Interviewer: The target is a bacterial Fido domain-containing protein: MSPKFLSLDDILFIHGEEIITAGGEPNIRDMEGIKACIESPKTTFDGVYLLDLYGMAAAYVSCFVFRHPFIDGNKRTALASCLTFLYLNGFEVNEEHEEELADLVVDLVTKKIDTDFLSDFLRTRSSPIS

The starting binder is a nanobody, numbered sequentially along its chain: QVQLVETGGGLVQAGGSLRLSCAASGSIFIVAFMGWFRQAPGKEREFVATILRSNGNTYYADSVKGRFTISRDNGKNMVYLQMHSLKPEDTAIYYCAAGIGGEVDDEEYYDYWGQGTQVTVSS

Computed backbone of the complex, before any changes:
């Protein structure tokens, strides 16, 4: 089954909700950057996706945290987008690991880990939705 | 932003070998893949090879498969194109390029480009 990707509208909704909940400037710094982040998980060759679902989820995080297309809420949007993407595709990160995942997003920003590490974390700590 | 600088181009005889290097600097962590394109005189620029940043997997155009090898350093800031069994038809300007997502063999998805380095293969 083909992955269900986040649309521009999905991303803007997720960001808006994070700003409403936790505050910050709602303005977009770089709309083209958001559009690029929508494409980041869809890396293909000969029409075949090159990342698995967990690599795709990690690609959303990396793009938002490093391209920084929003004024505020980039980390929060990255985390929420990752979780929403996995959920749309039938998986969820186990609840006991959600705090650790939020910490890993910070560690990615500070370059203590890379995208591949995050992908592996997601792969090993996610479960099918019952 | 990402800056890319190629080195290693030159003149080589058919059957010879050459190694191109690409140094990336700036916001390199936004890059999903780095690769090489080439443009021969009078022809459109074409895909050569690419390597994914996340896992190091590599992908090649059919015309170079088995003769060229793309690789990277441990820091993932340097990308190399090792070329063997060079043919006169490999003569081109070789461009290092980097993209943040999409089709890895489509230049439209590469946002950052080097200035290019000339490779000339004489018969």
């Amino acid at each position: 089954m083909s992955p269900k990707f986040l649309s521009l509208d999905d991303i803007l909704f997720i960001h808006g909700e994070e700003i409403i909940t936790a505050g910050g400037e709602p303005n977009i710094r770089d709309m083209e950057g958001i559009k690029a982040c929508i494409e980041s998980p869809k890396t293909t060759f000969d029409g075949v996706y090159l990342l698995d679902l967990y690599g795709m989820a990690a690609a959303y995080v990396s793009c938002f945290v490093f391209r920084h297309p929003f004024i505020d809420g980039n980390k929060r949007t990255a985390l929420a987008s990752c979780l929403t993407f996995l959920y749309l595709n039938g998986f969820e990160v186990n609840e006991e690991h959600e705090e650790e995942l939020a910490d890993l997003v910070v560690d990615l920003v500070t370059k203590k880990i890379d995208t591949d590490f995050l992908s592996d974390f997601l792969r090993t700590r996610s479960s099918p939705i019952s | 932003q990402v800056q890319l600088v190629e080195t290693g181009g030159g003149l080589v005889q058919a059957g010879g070998s050459l190694r191109l290097s690409c140094a990336a600097s700036g916001s390199i962590f936004i890059v999903a893949f780095m690769g090489w394109f080439r443009q021969a005189p009078g022809k459109e620029r074409e895909f050569v090879a690419t390597i994914l940043r996340s896992n190091g997997n590599t992908y090649y155009a059919d015309s170079v498969k088995g003769r060229f090898t793309i690789s990277r350093d441990n820091g993932k800031n340097m990308v190399y194109l090792q070329m063997h069994s060079l043919k006169p038809e490999d003569t081109a300007i070789y461009y290092c390029a980097a993209g943040i997502g999409g089709e890895v063999d489509d230049e439209e998805y590469y946002d950052y480009w080097g200035q290019g380095t000339q490779v000339t293969v004489s018969s």

Where do they meet?

Designer: Around a target loop bearing Thr43, Thr44, Phe45 and Leu50, and on nearby helices bearing Ala36, Phe66 and Arg67. All three binder CDR loops take part. Every structure and binding effect here comes from computation, with nothing measured in a laboratory.

Interviewer: Each step compares a swap in the binder with the parent, the best design so far. Does Val104 to Tyr reduce affinity?

Designer: Yes, predicted affinity falls sharply. Val104, in CDR3, makes a backbone hydrogen bond with target Thr44 and rests against target Phe45 and Leu50. With tyrosine, no reliable binding position emerges, perhaps because the ring cannot fit where valine does.

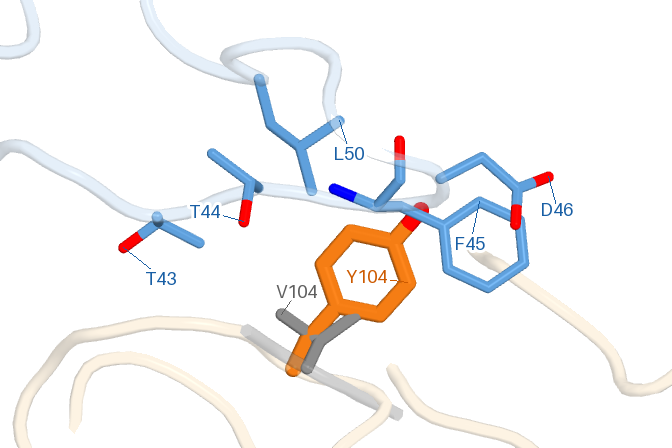
Val104 to Tyr laid onto the parent's pose near target Thr44, Phe45 and Leu50, with the old side chain gray, the new orange and target residues blue. The close-ups each come from a single predicted structure, whose polar contacts are dashed; only those that persist from model to model count as bonds in the text.

Interviewer: Would Gly102 to Gln be preferred over the parent?

Designer: No, the parent is predicted to bind better. This CDR3 glycine also bonds backbone to backbone with target Thr44. The glutamine variant's placement is uncertain; a side chain may crowd that close approach.

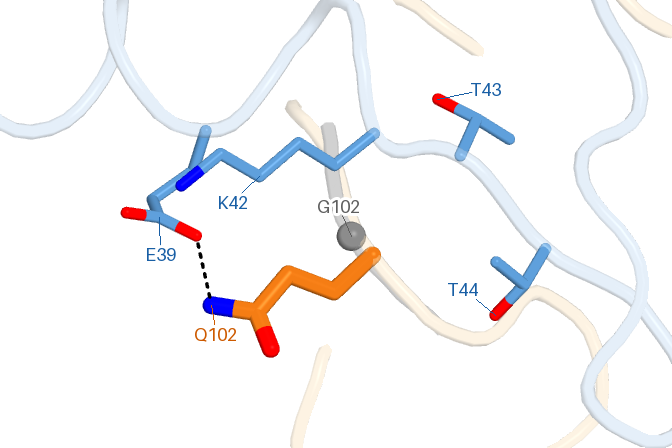
Gly102 to Gln near target Glu39, Lys42, Thr43 and Thr44.

Interviewer: Is complex formation favoured or disfavoured by Phe29 to Asp?

Designer: Favoured, in the prediction, so this becomes the parent. In CDR1, Phe29 lies against target Phe66 and Lys111. Aspartate keeps the Phe66 contact and forms a salt bridge with Lys111, which plausibly explains the gain. It comes despite binder Glu103 losing its hydrogen bonds to target Thr44 and Asp46.

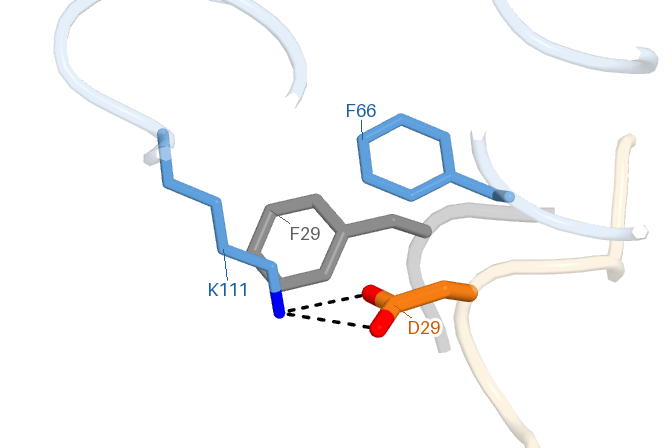
Phe29 to Asp beside target Phe66 and Lys111.

Interviewer: How does Gly102 to Thr change affinity?

Designer: It probably lowers it greatly, going by the prediction. Where glycine bonds to target Thr44, threonine leaves no dependable pose. Branching next to the backbone may be especially awkward here.

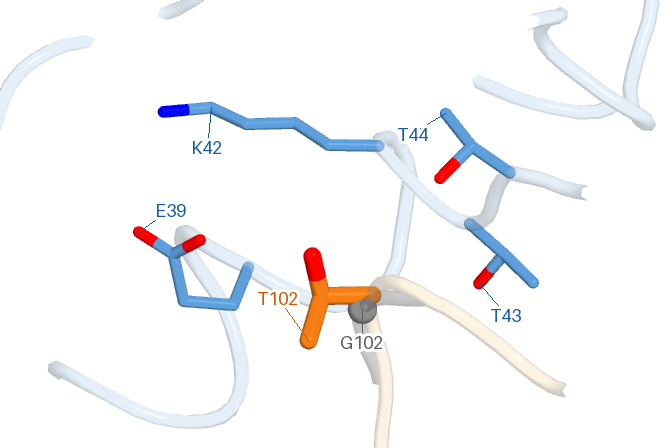
Gly102 to Thr near target Glu39, Lys42, Thr43 and Thr44.

Interviewer: Is the effect of Ser54 to Met positive, negative or null?

Designer: Positive, as modelled, and the swap is kept. This CDR2 serine rests only against target Thr115. Methionine also reaches target Leu51, Gly55, Ala59 and Asp116. Its long, flexible, nonpolar side chain seems to fill a recess that serine leaves open.

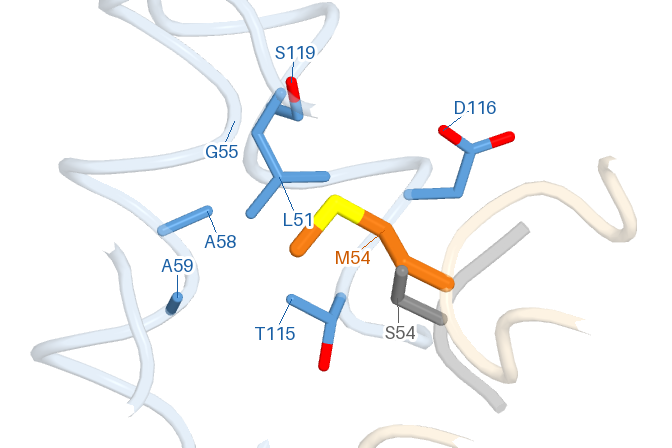
Ser54 to Met among target Leu51, Gly55, Ala59, Thr115 and Asp116.

Interviewer: Tell me whether Gly102 to Ala affects binding.

Designer: It seems to: predicted binding weakens. The backbone bond to target Thr44 survives, so the contacts don't explain the loss. With glutamine and threonine also losing, I infer that the position needs glycine's smallness or backbone freedom.

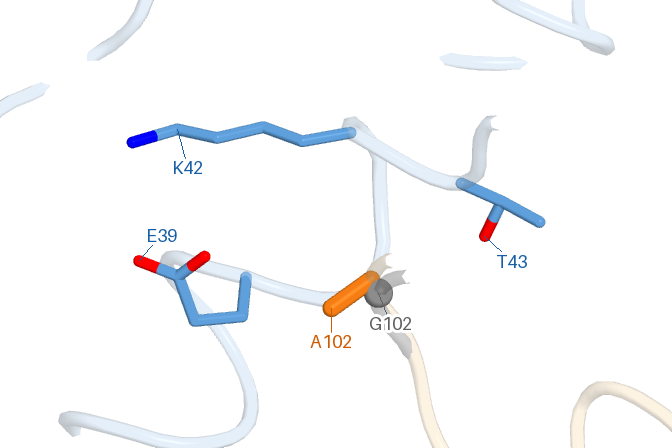
Gly102 to Ala near target Glu39, Lys42 and Thr43.

Interviewer: Does Tyr59 to Glu reduce affinity?

Designer: Yes, computed affinity decreases. Tyr59, in CDR2, covers target Phe45 and Leu50, while glutamate keeps only Phe45. A charged group probably suits this greasy patch poorly. New contacts elsewhere, including a hydrogen bond from binder Asn55 to the backbone of target Leu50, don't compensate.

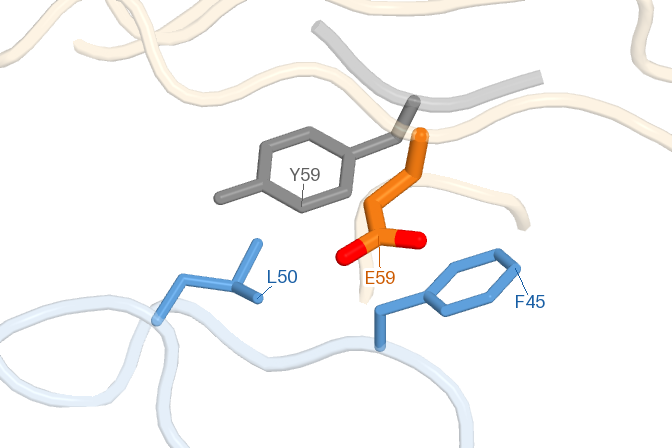
Tyr59 to Glu beside target Phe45 and Leu50.

Interviewer: Would Glu103 to Thr be preferred over the parent?

Designer: No, they are expected to bind about equally, so the parent stays. Glu103, in CDR3, now only grazes target Thr44. Threonine hydrogen-bonds to it, but may merely be trading away a bond with water.

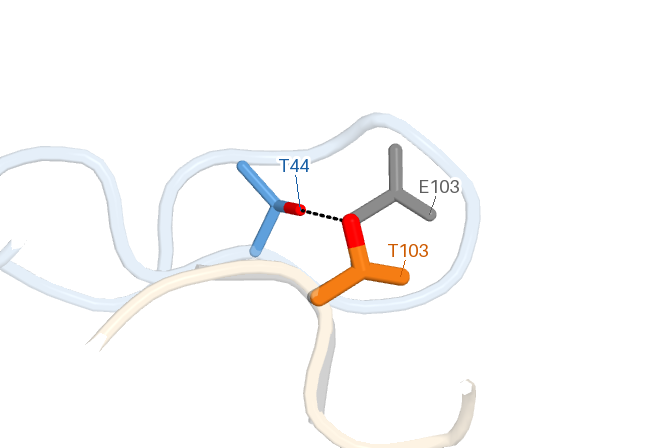
Glu103 to Thr beside target Thr44.

Interviewer: Does Leu52 to Phe favour or disfavour the complex?

Designer: The prediction strongly disfavours it. Leu52, in CDR2, sits against target Leu50. Phenylalanine meets target Thr43 and Leu51 instead, and binder Met54 loses touch with target Ala59. The ring may be nudging methionine out of its recess.

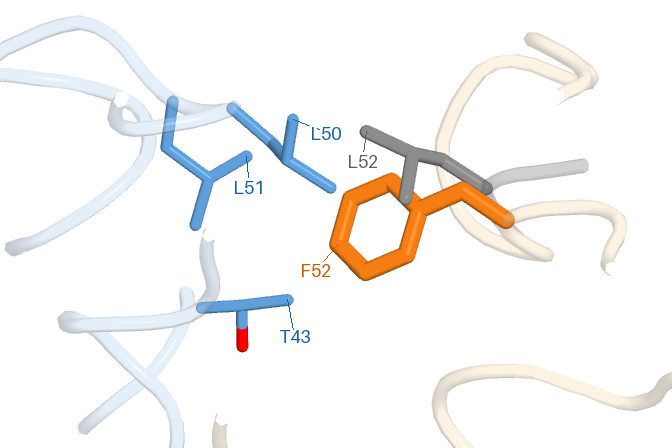
Leu52 to Phe near target Thr43, Leu50 and Leu51.

Interviewer: What does Val104 to Phe do to affinity?

Designer: It probably lowers it a great deal. As with tyrosine, the prediction finds no trustworthy arrangement to replace valine's fit against target Thr44, Phe45 and Leu50. Phenylalanine lacks the hydroxyl, so ring bulk is the likelier problem in both.

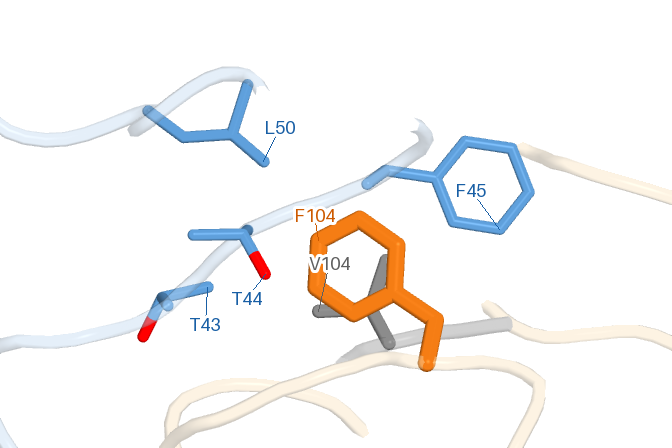
Val104 to Phe near target Thr43, Thr44, Phe45 and Leu50.

Interviewer: Is Glu103 to Leu positive, negative or null?

Designer: Negative, by the prediction. Both side chains just brush target Thr44, and binder Ile100 even gains a backbone hydrogen bond to target Ser40, so the contacts offer no clear cause. Leucine may be unsuited to a spot that is probably exposed to water.

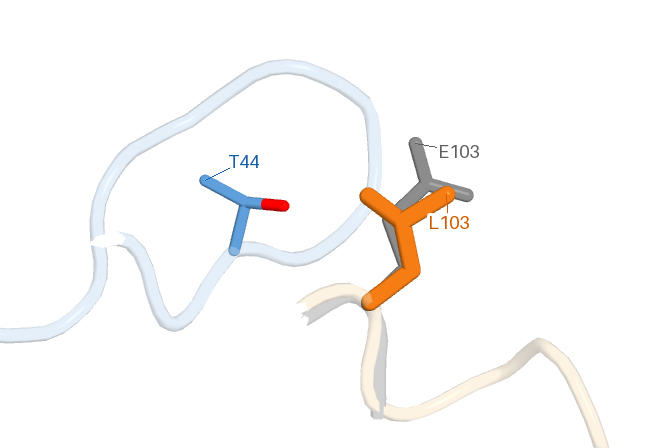
Glu103 to Leu beside target Thr44.

Interviewer: Tell me whether Ile100 to Val affects binding.

Designer: It seems to: modelled binding improves, and this becomes the parent. Ile100, in CDR3, presses against target Ala36, whereas the shorter valine only skims target Ala36, Ser40 and Arg67. Lighter contact doesn't itself explain a gain, though less bulk might let the loop settle more easily.

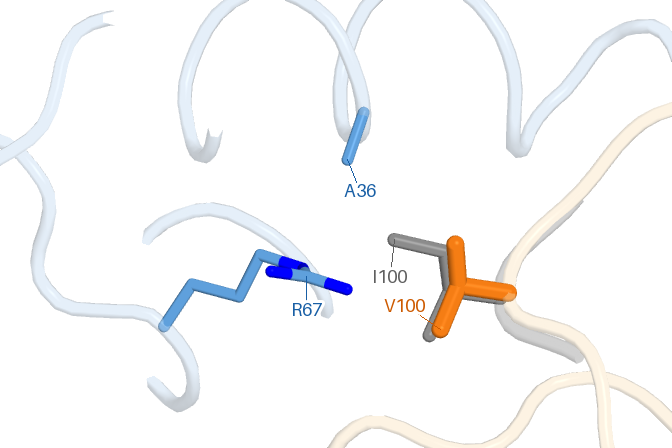
Ile100 to Val near target Ala36 and Arg67.

Interviewer: Does Glu103 to Asp reduce affinity?

Designer: No, predicted affinity seems steady, and glutamate stays. Aspartate turns a faint contact with target Thr44 into a hydrogen bond, as threonine does, again without evident benefit. Polarity appears to matter more here than that particular bond.

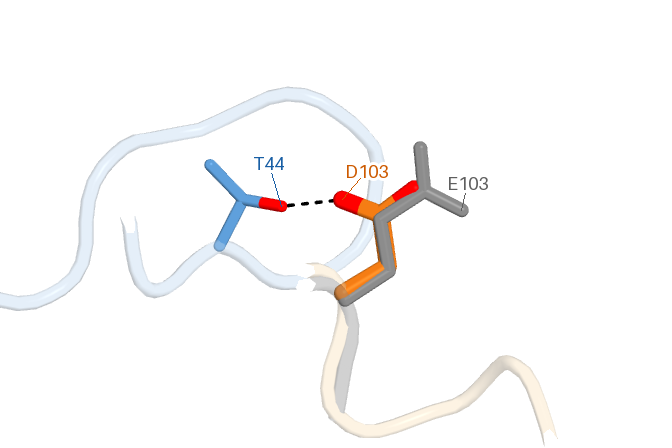
Glu103 to Asp beside target Thr44.

Interviewer: Would Tyr59 to Ile be preferred over the parent?

Designer: No, the parent is expected to bind better. Isoleucine still touches target Phe45 and Leu50, but binder Phe47, in the framework, loses its contact with Phe45. Elsewhere, binder Leu52 gains contact with target Thr43, and binder Glu103 with Thr44. Since both glutamate and isoleucine lose, tyrosine's broad ring may matter beyond simple greasiness.

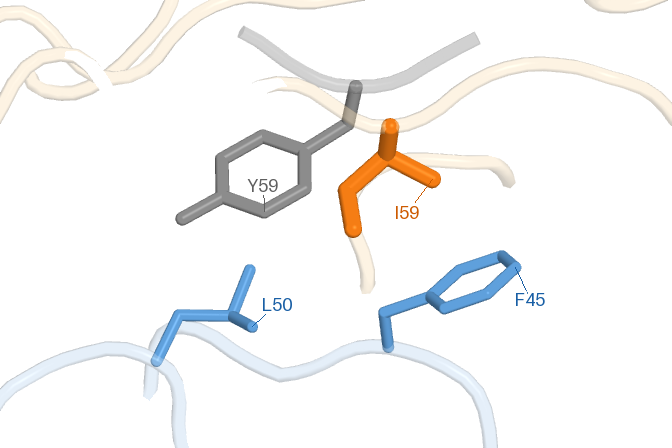
Tyr59 to Ile beside target Phe45 and Leu50.

Interviewer: Is complex formation favoured or disfavoured by Met54 to Ser?

Designer: Heavily disfavoured, as computed. Restoring serine gives up the fit against target Gly55, Ala59 and Thr115, leaving only glancing contact with Leu51 and Asp116. That supports the idea that filling this recess matters.

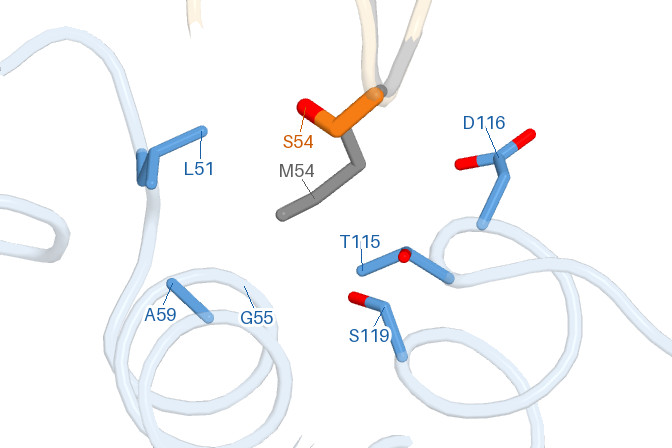
Met54 to Ser among target Leu51, Gly55, Ala59, Thr115 and Asp116.

Interviewer: How does Leu52 to Phe change affinity now that the parent carries Val100?

Designer: Predicted affinity again drops steeply. This time the ring keeps leucine's contact with target Leu50 while adding Thr43 and Leu51, yet binder Met54 still loses target Ala59. Disturbing methionine therefore fits both results better than losing Leu50 does.

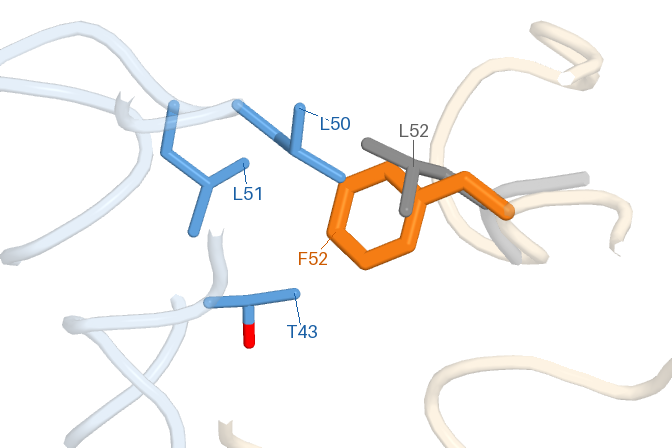
Leu52 to Phe in the Val100 parent, near target Thr43, Leu50 and Leu51.

Interviewer: Is the effect of Phe33 to Leu positive, negative or null?

Designer: Negative, in the model. Phe33, in CDR1, leans on target Thr43, which leucine scarcely reaches. Binder Val100 moves closer against target Ala36, but binder Val104 loses target Leu50. The ring may both touch the target and brace CDR3.

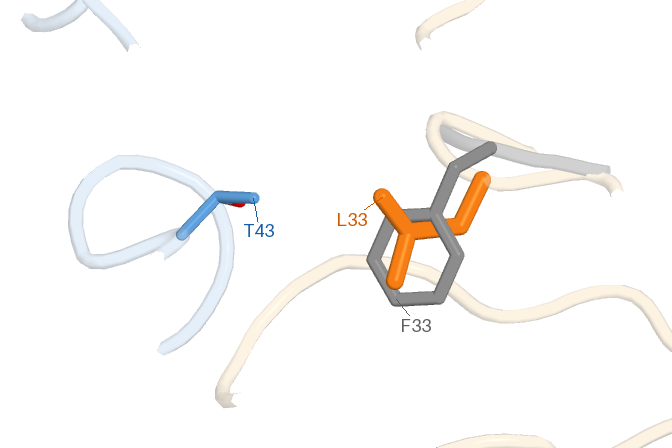
Phe33 to Leu beside target Thr43.

Interviewer: Which design comes out best overall?

Designer: The one carrying Phe29 to Asp, Ser54 to Met and Ile100 to Val. It is predicted to bind far better than the starting nanobody, with a confidently modelled interface.

Its sequence is: QVQLVETGGGLVQAGGSLRLSCAASGSIDIVAFMGWFRQAPGKEREFVATILRMNGNTYYADSVKGRFTISRDNGKNMVYLQMHSLKPEDTAIYYCAAGVGGEVDDEEYYDYWGQGTQVTVSS

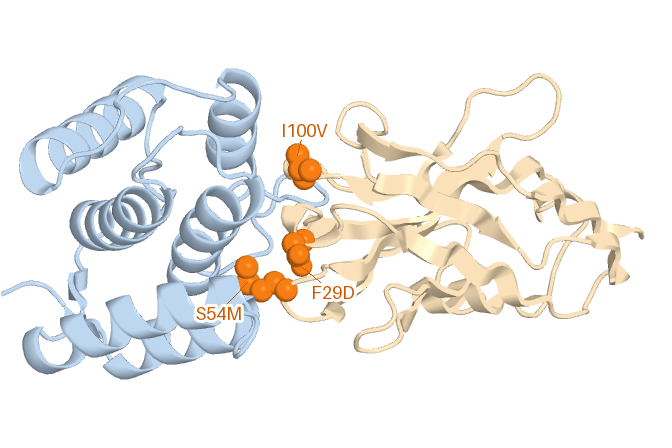
The whole final complex, with the target pale blue, the binder pale orange and the side chains that differ from the start as orange spheres.

Interviewer: So what does this target want from a binder?

Designer: The predictions favour a close backbone fit to target Thr44, made by binder Gly102 and a compact Val104. They favour nonpolar cover over target Phe45 and Leu50, supplied by binder Val104, Leu52 and the ring of Tyr59, with the ring of binder Phe33 against target Thr43.

Beyond that loop, they favour a long nonpolar side chain, methionine, at binder position 54, reaching between target Leu51, Ala59 and Thr115, and an aspartate at 29 to pair with target Lys111. Valine does better than isoleucine at 100, and 103 accepts each polar residue tried.

They argue against adding a side chain at binder position 102, putting aromatic rings at 52 or 104, removing the rings at 33 or 59, shrinking 54 to serine, or placing leucine at 103.